# A nanobody on the strands of a single-stranded DNA-binding protein

## The tryptophan face

A tryptophan, set in a strand with two acidic residues right behind it in the sequence, is the landmark of this site. The target was a single-stranded DNA-binding protein from an unclassified Acinetobacter, and the binder was a nanobody. Both chains were numbered sequentially from their first residue.

Target sequence: MIEALVSGKMLAKPTQKEGKNKKPFVLARVTAQSHNEDSVTVSVIAFNEDAQETLLKLDKGDLVSIAGKASPKLWEDLKGEKHSSLDLVANRVLTVFDATATNSQKAEGANV

Starting nanobody: QVKLEESGGGLVQAGGSLRLSCAASGSIFKPHEGGWFRQAPGKEREFVADIIVNFSFDYYADSVKGRFTIYRDNYKNTVYLQMNSLKPEDTAVYYCNAAFMGDDDAYWGQGTQVTVSS

Co-folded model of the target and the binder:
Amino acid sequence: MIEALVSGKMLAKPTQKEGKNKKPFVLARVTAQSHNEDSVTVSVIAFNEDAQETLLKLDKGDLVSIAGKASPKLWEDLKGEKHSSLDLVANRVLTVFDATATNSQKAEGANV
Amino acid sequence: QVKLEESGGGLVQAGGSLRLSCAASGSIFKPHEGGWFRQAPGKEREFVADIIVNFSFDYYADSVKGRFTIYRDNYKNTVYLQMNSLKPEDTAVYYCNAAFMGDDDAYWGQGTQVTVSS
């Protein structure tokens, strides 16, 4: 099992779908910068309800950090060029949106 | 430029079977996600089946569970929908869609008619 924390930007708006036994799940794609390589596309699936809810608040370009179970992959684009990617089953999602909500709460409740 | 084409539709008697195919024209078709939707006259387009290839995960609308199977043929790089035990209620235009890892957009086909007579 490979556990990873990935930080990057939402490549597109996440998609909620109805899966097995009518349980929803969320698909998302994230672009992350590799230190020694160009950007890496991360395919994200979330079955965890909290992870789904957090992802669904995001739009393309939003910053996100996702912790989960990872599988490295190679994929081939339409031109036949090969790219590295990461498949990630999300356990936890952290966003700037959550930090903004915390700041708003501080402003309302006599700052901390 | 990617364009999806559905094939395999037609007229079939209730209880019969059809296999729909979804292929990309003009290039190698290797999506990370493929799906089928359908639209009957006067109704909204509804989900039928989807396969999330990179997670090896397929799932179905309740109305087709146990009768329809979606799968990808790695040999032909085609997404299929096997439809068994067809009912008149399955009559619709069936659309495939697909997404590729490096592309922001999902792609749709033009649709193939499936007609199930009683």
């Amino acid at each position: 099992m490979i556990e990873a924390l990935v930080s990057g930007k939402m490549l597109a708006k996440p998609t909620q779908k109805e899966g097995k036994n009518k349980k929803p799940f969320v698909l998302a794609r994230v672009t992350a910068q590799s230190h020694n390589e160009d950007s890496v596309t991360v395919s994200v699936i979330a079955f965890n309800e909290d992870a789904q809810e957090t992802l669904l608040k995001l739009d393309k370009g939003d910053l996100v950090s996702i912790a989960g179970k990872a599988s490295p992959k190679l994929w081939e684009d339409l031109k036949g060029e090969k790219h590295s990617s990461l498949d990630l089953v999300a356990n936890r999602v952290l966003t700037v949106f959550d930090a903004t909500a915390t700041n708003s709460q501080k402003a309302e409740g006599a700052n901390v | 430029q990617v364009k999806l084409e559905e094939s395999g539709g037609g007229l079939v008697q209730a209880g019969g079977s059809l296999r729909l195919s979804c292929a990309a024209s003009g290039s190698i078709f290797k999506p990370h996600e493929g799906g089928w939707f359908r639209q009957a006259p006067g109704k909204e387009r509804e989900f039928v089946a989807d396969i999330i290839v990179n997670f090896s995960f397929d799932y179905y609308a309740d109305s087709v569970k146990g009768r329809f199977t979606i799968y990808r043929d790695n040999y032909k790089n085609t997404v299929y929908l096997q439809m068994n035990s067809l009912k008149p209620e399955d009559t619709a235009v069936y659309y495939c869609n697909a997404a590729f890892m490096g592309d922001d957009d999902a792609y749709w086909g033009q649709g193939t008619q499936v007609t199930v007579s009683s």

The landmark was Trp75 of the target, followed by Glu76 and Asp77. Elsewhere the site offered nonpolar side chains, among them Phe25, Leu27, Val44, Ile45, Leu88 and Val89, and a basic set: Lys17, Lys20, Lys22 and Arg29. A binder therefore had grease, positive charge and negative charge to satisfy at once.

The structures were modelled, and every effect on binding reported here came from a computed interface score, not from an experiment. The starting complex had no pose that could be trusted, so its contacts were unknown.

The first mutant carried asparagine 54 to tyrosine, in the second CDR of the nanobody. It was inferior to the parent by the score, and the parent was kept. Neither version had a dependable pose, so no contact could explain the drop. The edit exchanged a small amide for a large aromatic ring, and bulk may have been the problem.

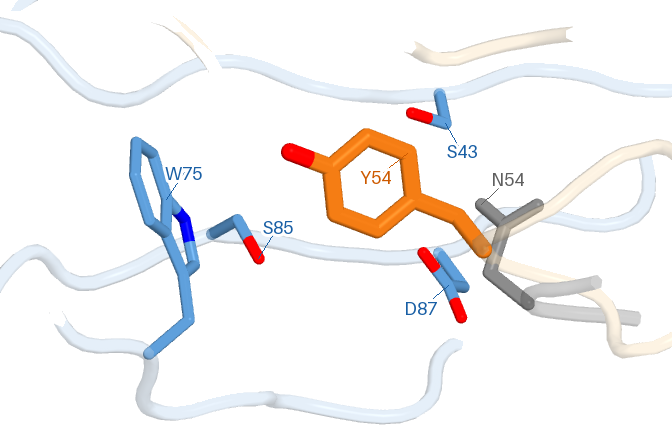
Close-up of asparagine 54 to tyrosine, with the old side chain in gray, the new one in orange, and target residues Ser43, Trp75, Ser85 and Asp87 in blue. In every panel, a dashed line is a polar contact in that particular model; the text follows the consensus of the predictions, so the two can differ.

In the next mutant the edit was glutamate 33 to phenylalanine, in the first CDR. It was predicted to be deleterious, and glutamate 33 stayed in the parent. The pose was again too uncertain to assign contacts on either side of the edit. What the edit certainly did was remove a negative charge from a binder facing a site with several lysines, and that may have contributed.

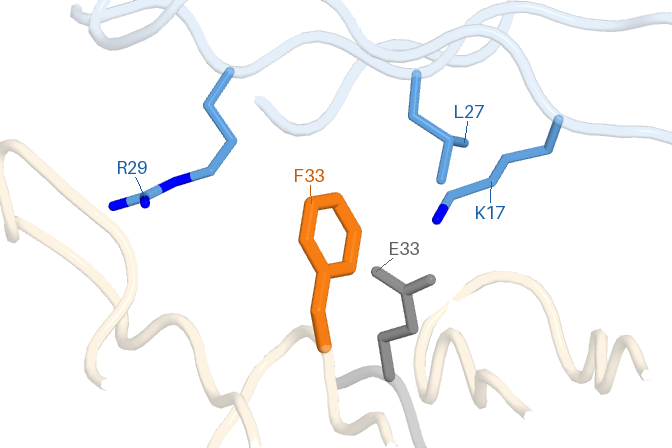
Close-up of glutamate 33 to phenylalanine, with target residues Lys17, Leu27 and Arg29.

Then came the third CDR, with phenylalanine 100 to leucine. This mutant underperformed the parent in silico and was set aside. Leucine kept the nonpolar character but gave up the aromatic ring and some size. Without a reliable pose, the contacts could not say whether that loss was the reason.

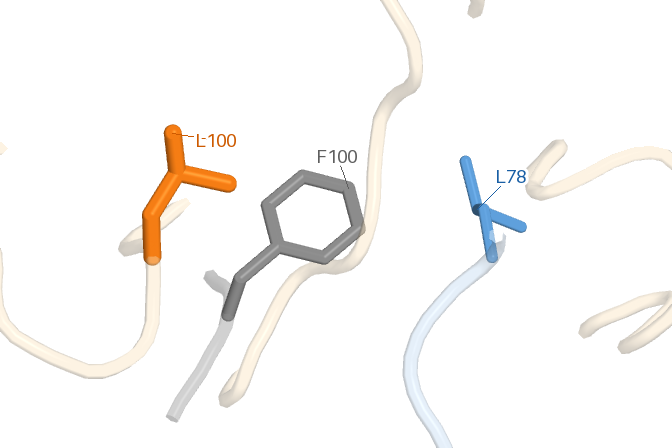
Close-up of phenylalanine 100 to leucine, with target residue Leu78.

One position along, the edit was methionine 101 to isoleucine. The score placed it below the parent, which remained unchanged. Both side chains are nonpolar, so polarity was not the issue. Methionine is long and unbranched while isoleucine is branched close to the backbone, and that difference in shape may have mattered, though no trusted contacts were available to test the idea.

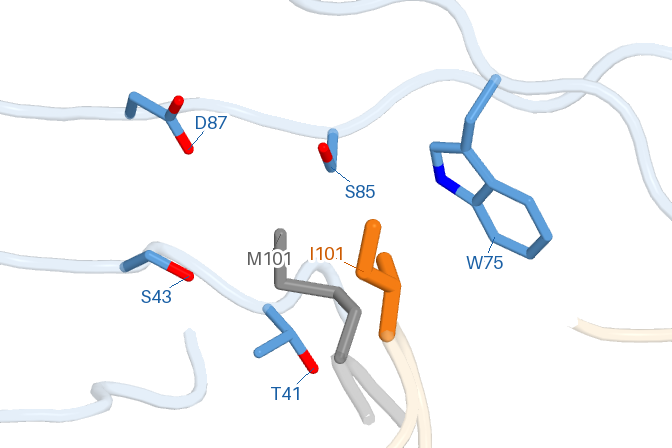
Close-up of methionine 101 to isoleucine, with target residues Thr41, Ser43, Trp75, Ser85 and Asp87.

Position 54 returned with asparagine 54 to histidine. This edit too was predicted to be damaging, and the parent kept its asparagine. Histidine can form hydrogen bonds, as asparagine can, but it is larger. As with tyrosine, extra size was a plausible reason, and the absence of a confident pose left it unproven.

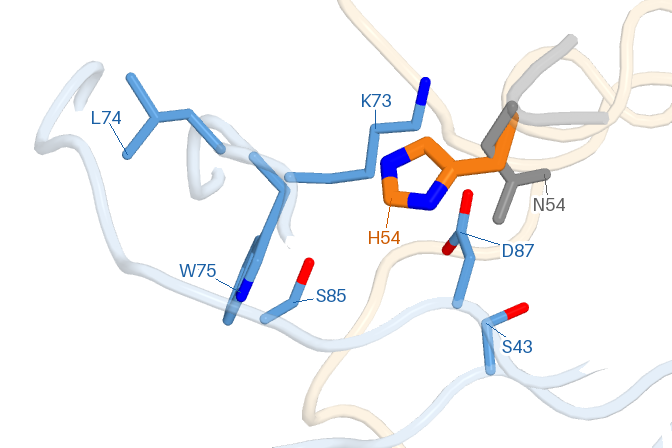
Close-up of asparagine 54 to histidine, with target residues Ser43, Lys73, Leu74, Trp75, Ser85 and Asp87.

The following mutant changed glycine 102 to aspartate, in the third CDR. It outperformed the parent in silico and became the new parent. The old glycine had no dependable placement. The new Asp102 lay against Trp75 and Asp77 of the target, and its side chain formed a hydrogen bond to the backbone of Leu78. Glycine has no side chain with which to make such a bond, which probably accounts for part of the gain. The arrangement had a cost on paper: Asp102 sat close to Asp77, and like charges repel.

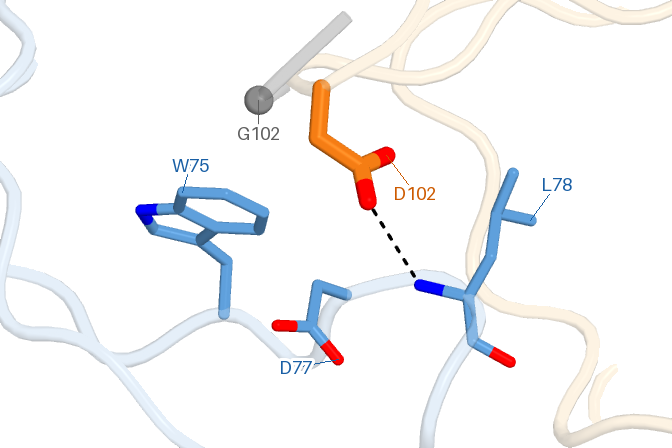
Close-up of glycine 102 to aspartate, with target residues Trp75, Asp77 and Leu78.

## The nonpolar strands and their lysine edge

With a pose now in hand, old contacts could be read for the parent. The next edit was phenylalanine 55 to tyrosine, in the second CDR. It was strongly deleterious by prediction, and the parent was retained. Phe55 had rested on Ser43, Val44, Ile45, Asp87, Leu88 and Val89 of the target. Tyr55 had no confident placement. The edit added only a hydroxyl, so a likely reason is that a polar group suited this largely nonpolar surface poorly.

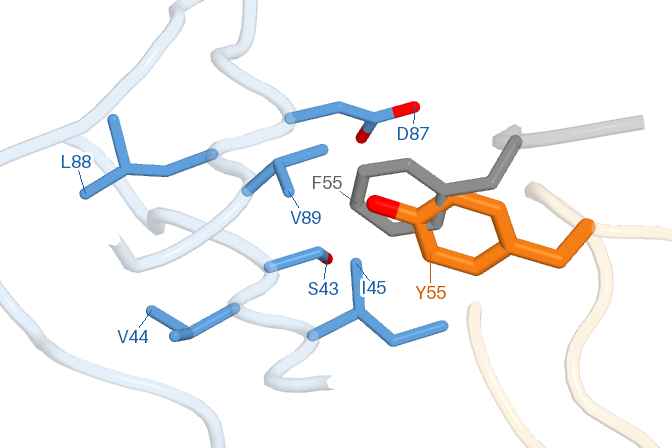
Close-up of phenylalanine 55 to tyrosine, with target residues Ser43, Val44, Ile45, Asp87, Leu88 and Val89.

The same residue was then changed from phenylalanine 55 to leucine. By the score this mutant was far inferior, and Phe55 stayed. The parent's broad contact with Val44, Ile45, Leu88, Val89 and their neighbors could no longer be placed with confidence. Leucine is nonpolar, so greasiness alone was evidently not enough; the missing ring and its surface are the likelier explanation.

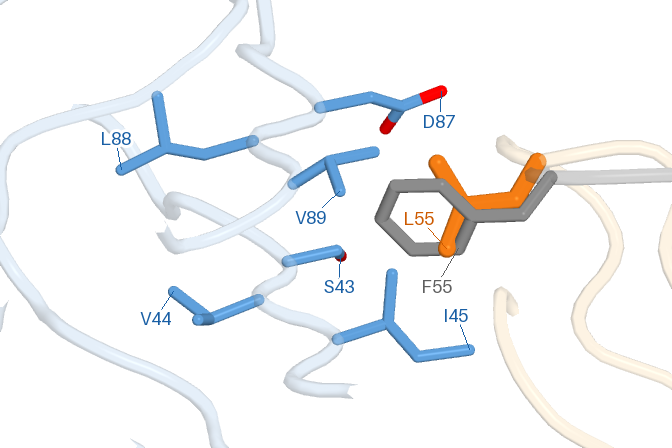
Close-up of phenylalanine 55 to leucine, with target residues Ser43, Val44, Ile45, Asp87, Leu88 and Val89.

A quieter exchange followed, isoleucine 52 to leucine, also in the second CDR. Quiet or not, it was predicted to be severely damaging, and it was not carried forward. Ile52 had packed against Phe25 and Leu27 of the target, while Leu52 had no reliable pose. The two side chains have the same atoms and differ only in where they branch, so the result suggests a fit sensitive to shape.

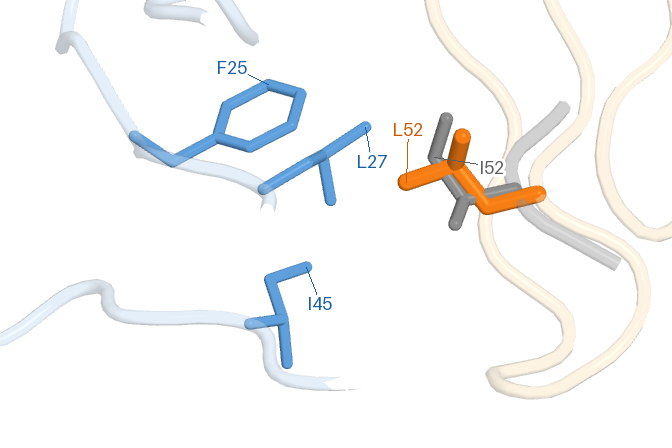
Close-up of isoleucine 52 to leucine, with target residues Phe25, Leu27 and Ile45.

Next was tyrosine 59 to leucine, near the end of the second CDR. It was predicted to be neutral, and the parent kept its tyrosine. Tyr59 had touched Glu18, Gly19 and Phe25; Leu59 touched Lys17 and Phe25 instead. Around it, His32 gained contact with Arg29 and Phe55 with Leu27, while Phe55 lost Val89 and Phe57 lost Lys20 and Phe47. These gains and losses may simply have offset each other.

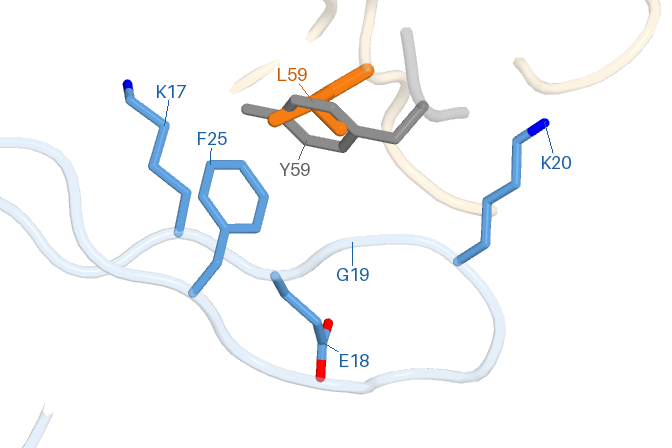
Close-up of tyrosine 59 to leucine, with target residues Lys17, Glu18, Gly19, Lys20 and Phe25.

At the same position, the edit tyrosine 59 to phenylalanine removed just the hydroxyl. This mutant was inferior by the score, and the parent stood. The contacts with Glu18, Gly19 and Phe25 gave way to a placement without confidence. Blaming the lost hydroxyl would be tempting, but leucine lacks it too and was tolerated. The contacts did not explain the difference.

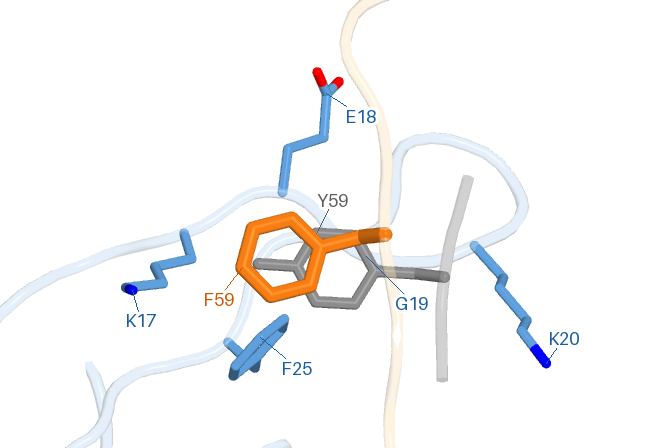
Close-up of tyrosine 59 to phenylalanine, with target residues Lys17, Glu18, Gly19, Lys20 and Phe25.

## Back to the third CDR and the acidic corner

Phenylalanine 100 to leucine was now repeated in the parent carrying Asp102. Again it was predicted to be disadvantageous, and Phe100 remained. Both side chains rested on Leu78 of the target, and the backbone of Leu100 even gained a hydrogen bond to Arg29. The contact list therefore showed no loss. A smaller, non-aromatic side chain may have covered Leu78 less well, but that is only an inference.

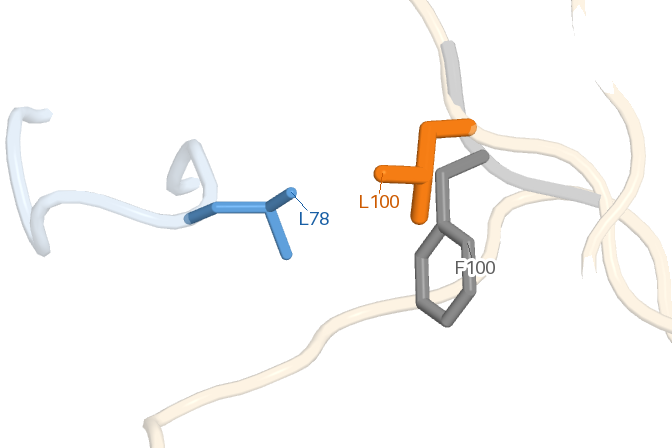
Close-up of phenylalanine 100 to leucine in the parent with aspartate 102, with target residue Leu78.

Further along the third CDR, the edit was tyrosine 107 to valine. It underperformed the parent heavily in silico and was dropped. Tyr107 had made no steady contact with the target, and Val107 had no trusted pose, so the interface offered no direct explanation. The large tyrosine may have supported the nanobody's own loop, though nothing in the contacts established that.

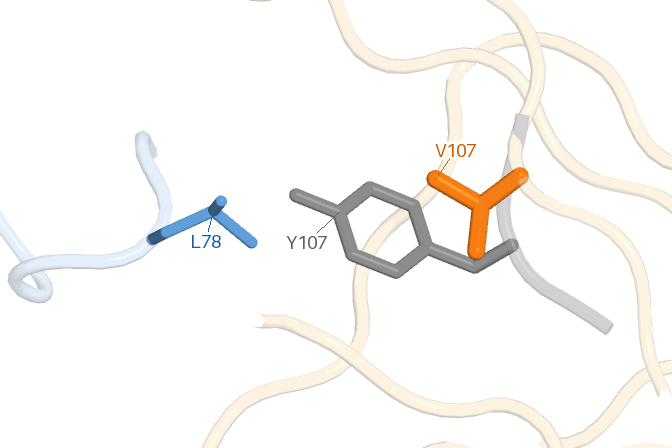
Close-up of tyrosine 107 to valine, with target residue Leu78.

The next mutant carried asparagine 54 to lysine. Its predicted effect was strongly deleterious, so the asparagine was kept. In the parent, Asn54 packed against Asp87 of the target and hydrogen-bonded to it. Lysine might have been expected to attract that acid, yet Lys54 had no confident placement. Lysine, histidine and tyrosine are all larger than asparagine, so a limit on size is one reading that fits all three edits.

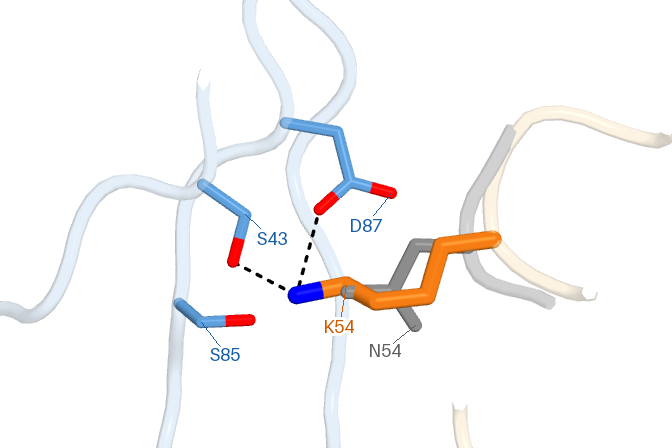
Close-up of asparagine 54 to lysine, with target residues Ser43, Ser85 and Asp87.

Methionine 101 to leucine came next. By the score it was much worse than the parent, and Met101 stayed. The methionine side chain had packed on Thr41 and Trp75, while its backbone hydrogen-bonded to Arg29. None of this could be placed reliably with leucine. Leucine, like isoleucine, is branched and shorter in reach, so the slim, flexible methionine probably suited the tryptophan side better.

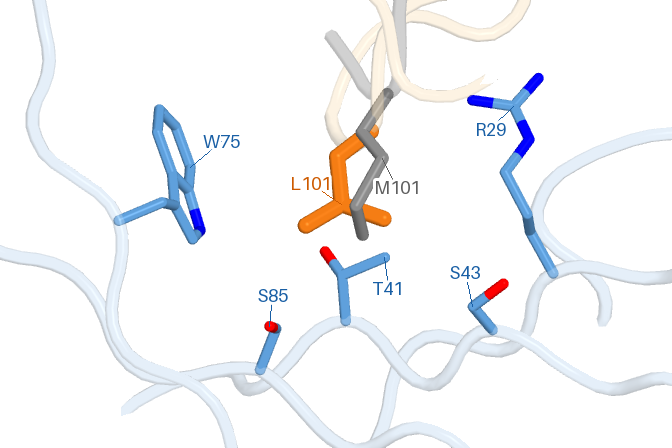
Close-up of methionine 101 to leucine, with target residues Arg29, Thr41, Ser43, Trp75 and Ser85.

## The lysine and phenylalanine patch

Attention moved to position 57 in the second CDR, with phenylalanine 57 to aspartate. The mutant was predicted to be highly damaging, and the parent was unchanged. Phe57 had lain across Lys20, Phe25 and Phe47 of the target; Asp57 had no dependable pose. An acid might have paired with Lys20, but it could not replace an aromatic ring against two phenylalanines, which is the probable reason.

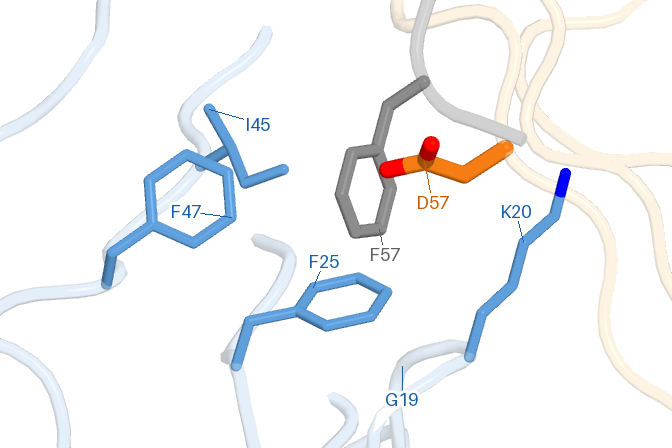
Close-up of phenylalanine 57 to aspartate, with target residues Gly19, Lys20, Phe25, Ile45 and Phe47.

Phenylalanine 57 to tryptophan kept the aromatic character and added bulk. It was inferior in silico, and Phe57 was retained. The packing on Lys20, Phe25 and Phe47 was not recovered in any confident pose. Since the new side chain was still aromatic, its larger size was the more likely difficulty.

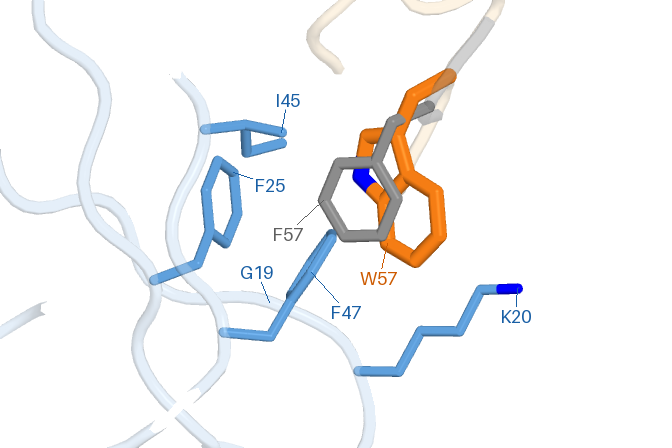
Close-up of phenylalanine 57 to tryptophan, with target residues Gly19, Lys20, Phe25, Ile45 and Phe47.

Then phenylalanine 57 to tyrosine added a single hydroxyl. This mutant was far superior to the parent by the score and took its place. Tyr57 kept the packing on Lys20, Phe25 and Phe47, added Gly19, and made a side-chain hydrogen bond to the backbone of Lys20. Nearby, Tyr59 also gained contact with Lys20. The new hydrogen bond, won without losing the ring, plausibly explains much of the predicted benefit.

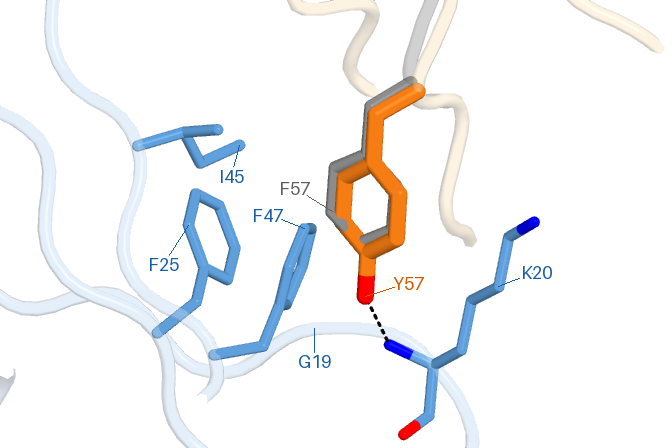
Close-up of phenylalanine 57 to tyrosine, with target residues Gly19, Lys20, Phe25, Ile45 and Phe47.

In this new parent, the edit was phenylalanine 55 to aspartate. It was predicted to be strongly deleterious, and Phe55 was kept. The parent's ring had covered Ser43, Val44, Ile45, Asp87, Leu88 and Val89, and Asp55 had no trusted placement. A negative charge was a poor match for the nonpolar part of that surface and would also have been unwelcome near Asp87.

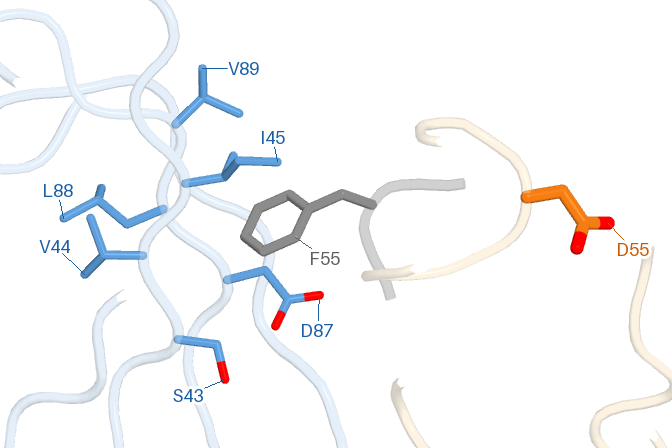
Close-up of phenylalanine 55 to aspartate, with the variant laid onto the earlier design's pose and target residues Ser43, Val44, Ile45, Asp87, Leu88 and Val89.

## What this target wants from a binder

The best design overall was the parent carrying glycine 102 to aspartate and phenylalanine 57 to tyrosine. It was far superior to the starting nanobody by the score, with a predicted interface of moderate confidence.

Final nanobody: QVKLEESGGGLVQAGGSLRLSCAASGSIFKPHEGGWFRQAPGKEREFVADIIVNFSYDYYADSVKGRFTIYRDNYKNTVYLQMNSLKPEDTAVYYCNAAFMDDDDAYWGQGTQVTVSS

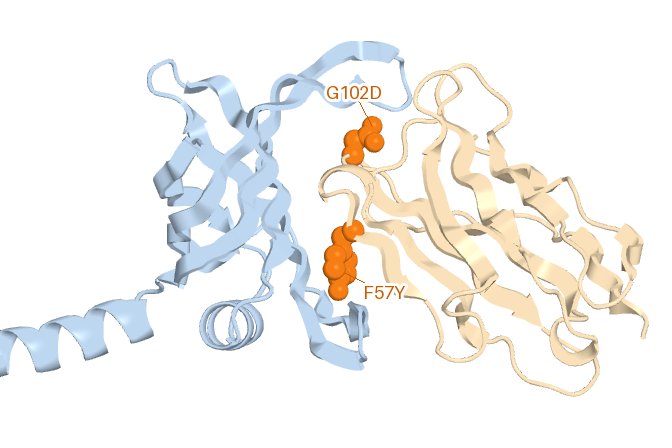
The whole final complex, with the target in pale blue, the binder in pale orange, and the side chains that differ from the start as orange spheres.

The predictions favored a second CDR that did most of the nonpolar work. Position 55 wanted phenylalanine against Val44, Ile45, Leu88 and Val89; a hydroxyl, a smaller nonpolar chain and a charge all fared far worse. Position 52 favored isoleucine over leucine against Phe25 and Leu27. Position 57 wanted a ring of moderate size with a hydroxyl to reach the backbone of Lys20. Position 54 favored compact asparagine beside Asp87. Position 59 gave no simple rule.

In the third CDR, the predictions favored phenylalanine at 100 over Leu78, methionine at 101 beside Trp75, and aspartate over glycine at 102, despite its closeness to Asp77. Tyrosine 107 was worth keeping, although its role was unclear.

Charge pairs framed the modelled site. The binder's Glu33 and Asp50 faced Lys17, Asp62 faced Lys22, Asp104 faced Arg29, and Lys30 faced Glu76. Of these, only Glu33 was tested, and its loss was unfavorable in a parent without a trusted pose; keeping the others is a reasonable precaution, not a demonstrated need.

The things to avoid, on these predictions, were charge in the nonpolar strands, extra bulk at positions 54 and 57, and the assumption that similar side chains are interchangeable. One hydroxyl was strongly unfavorable at 55 and strongly favorable at 57, so each position had to be judged by the target residues around it.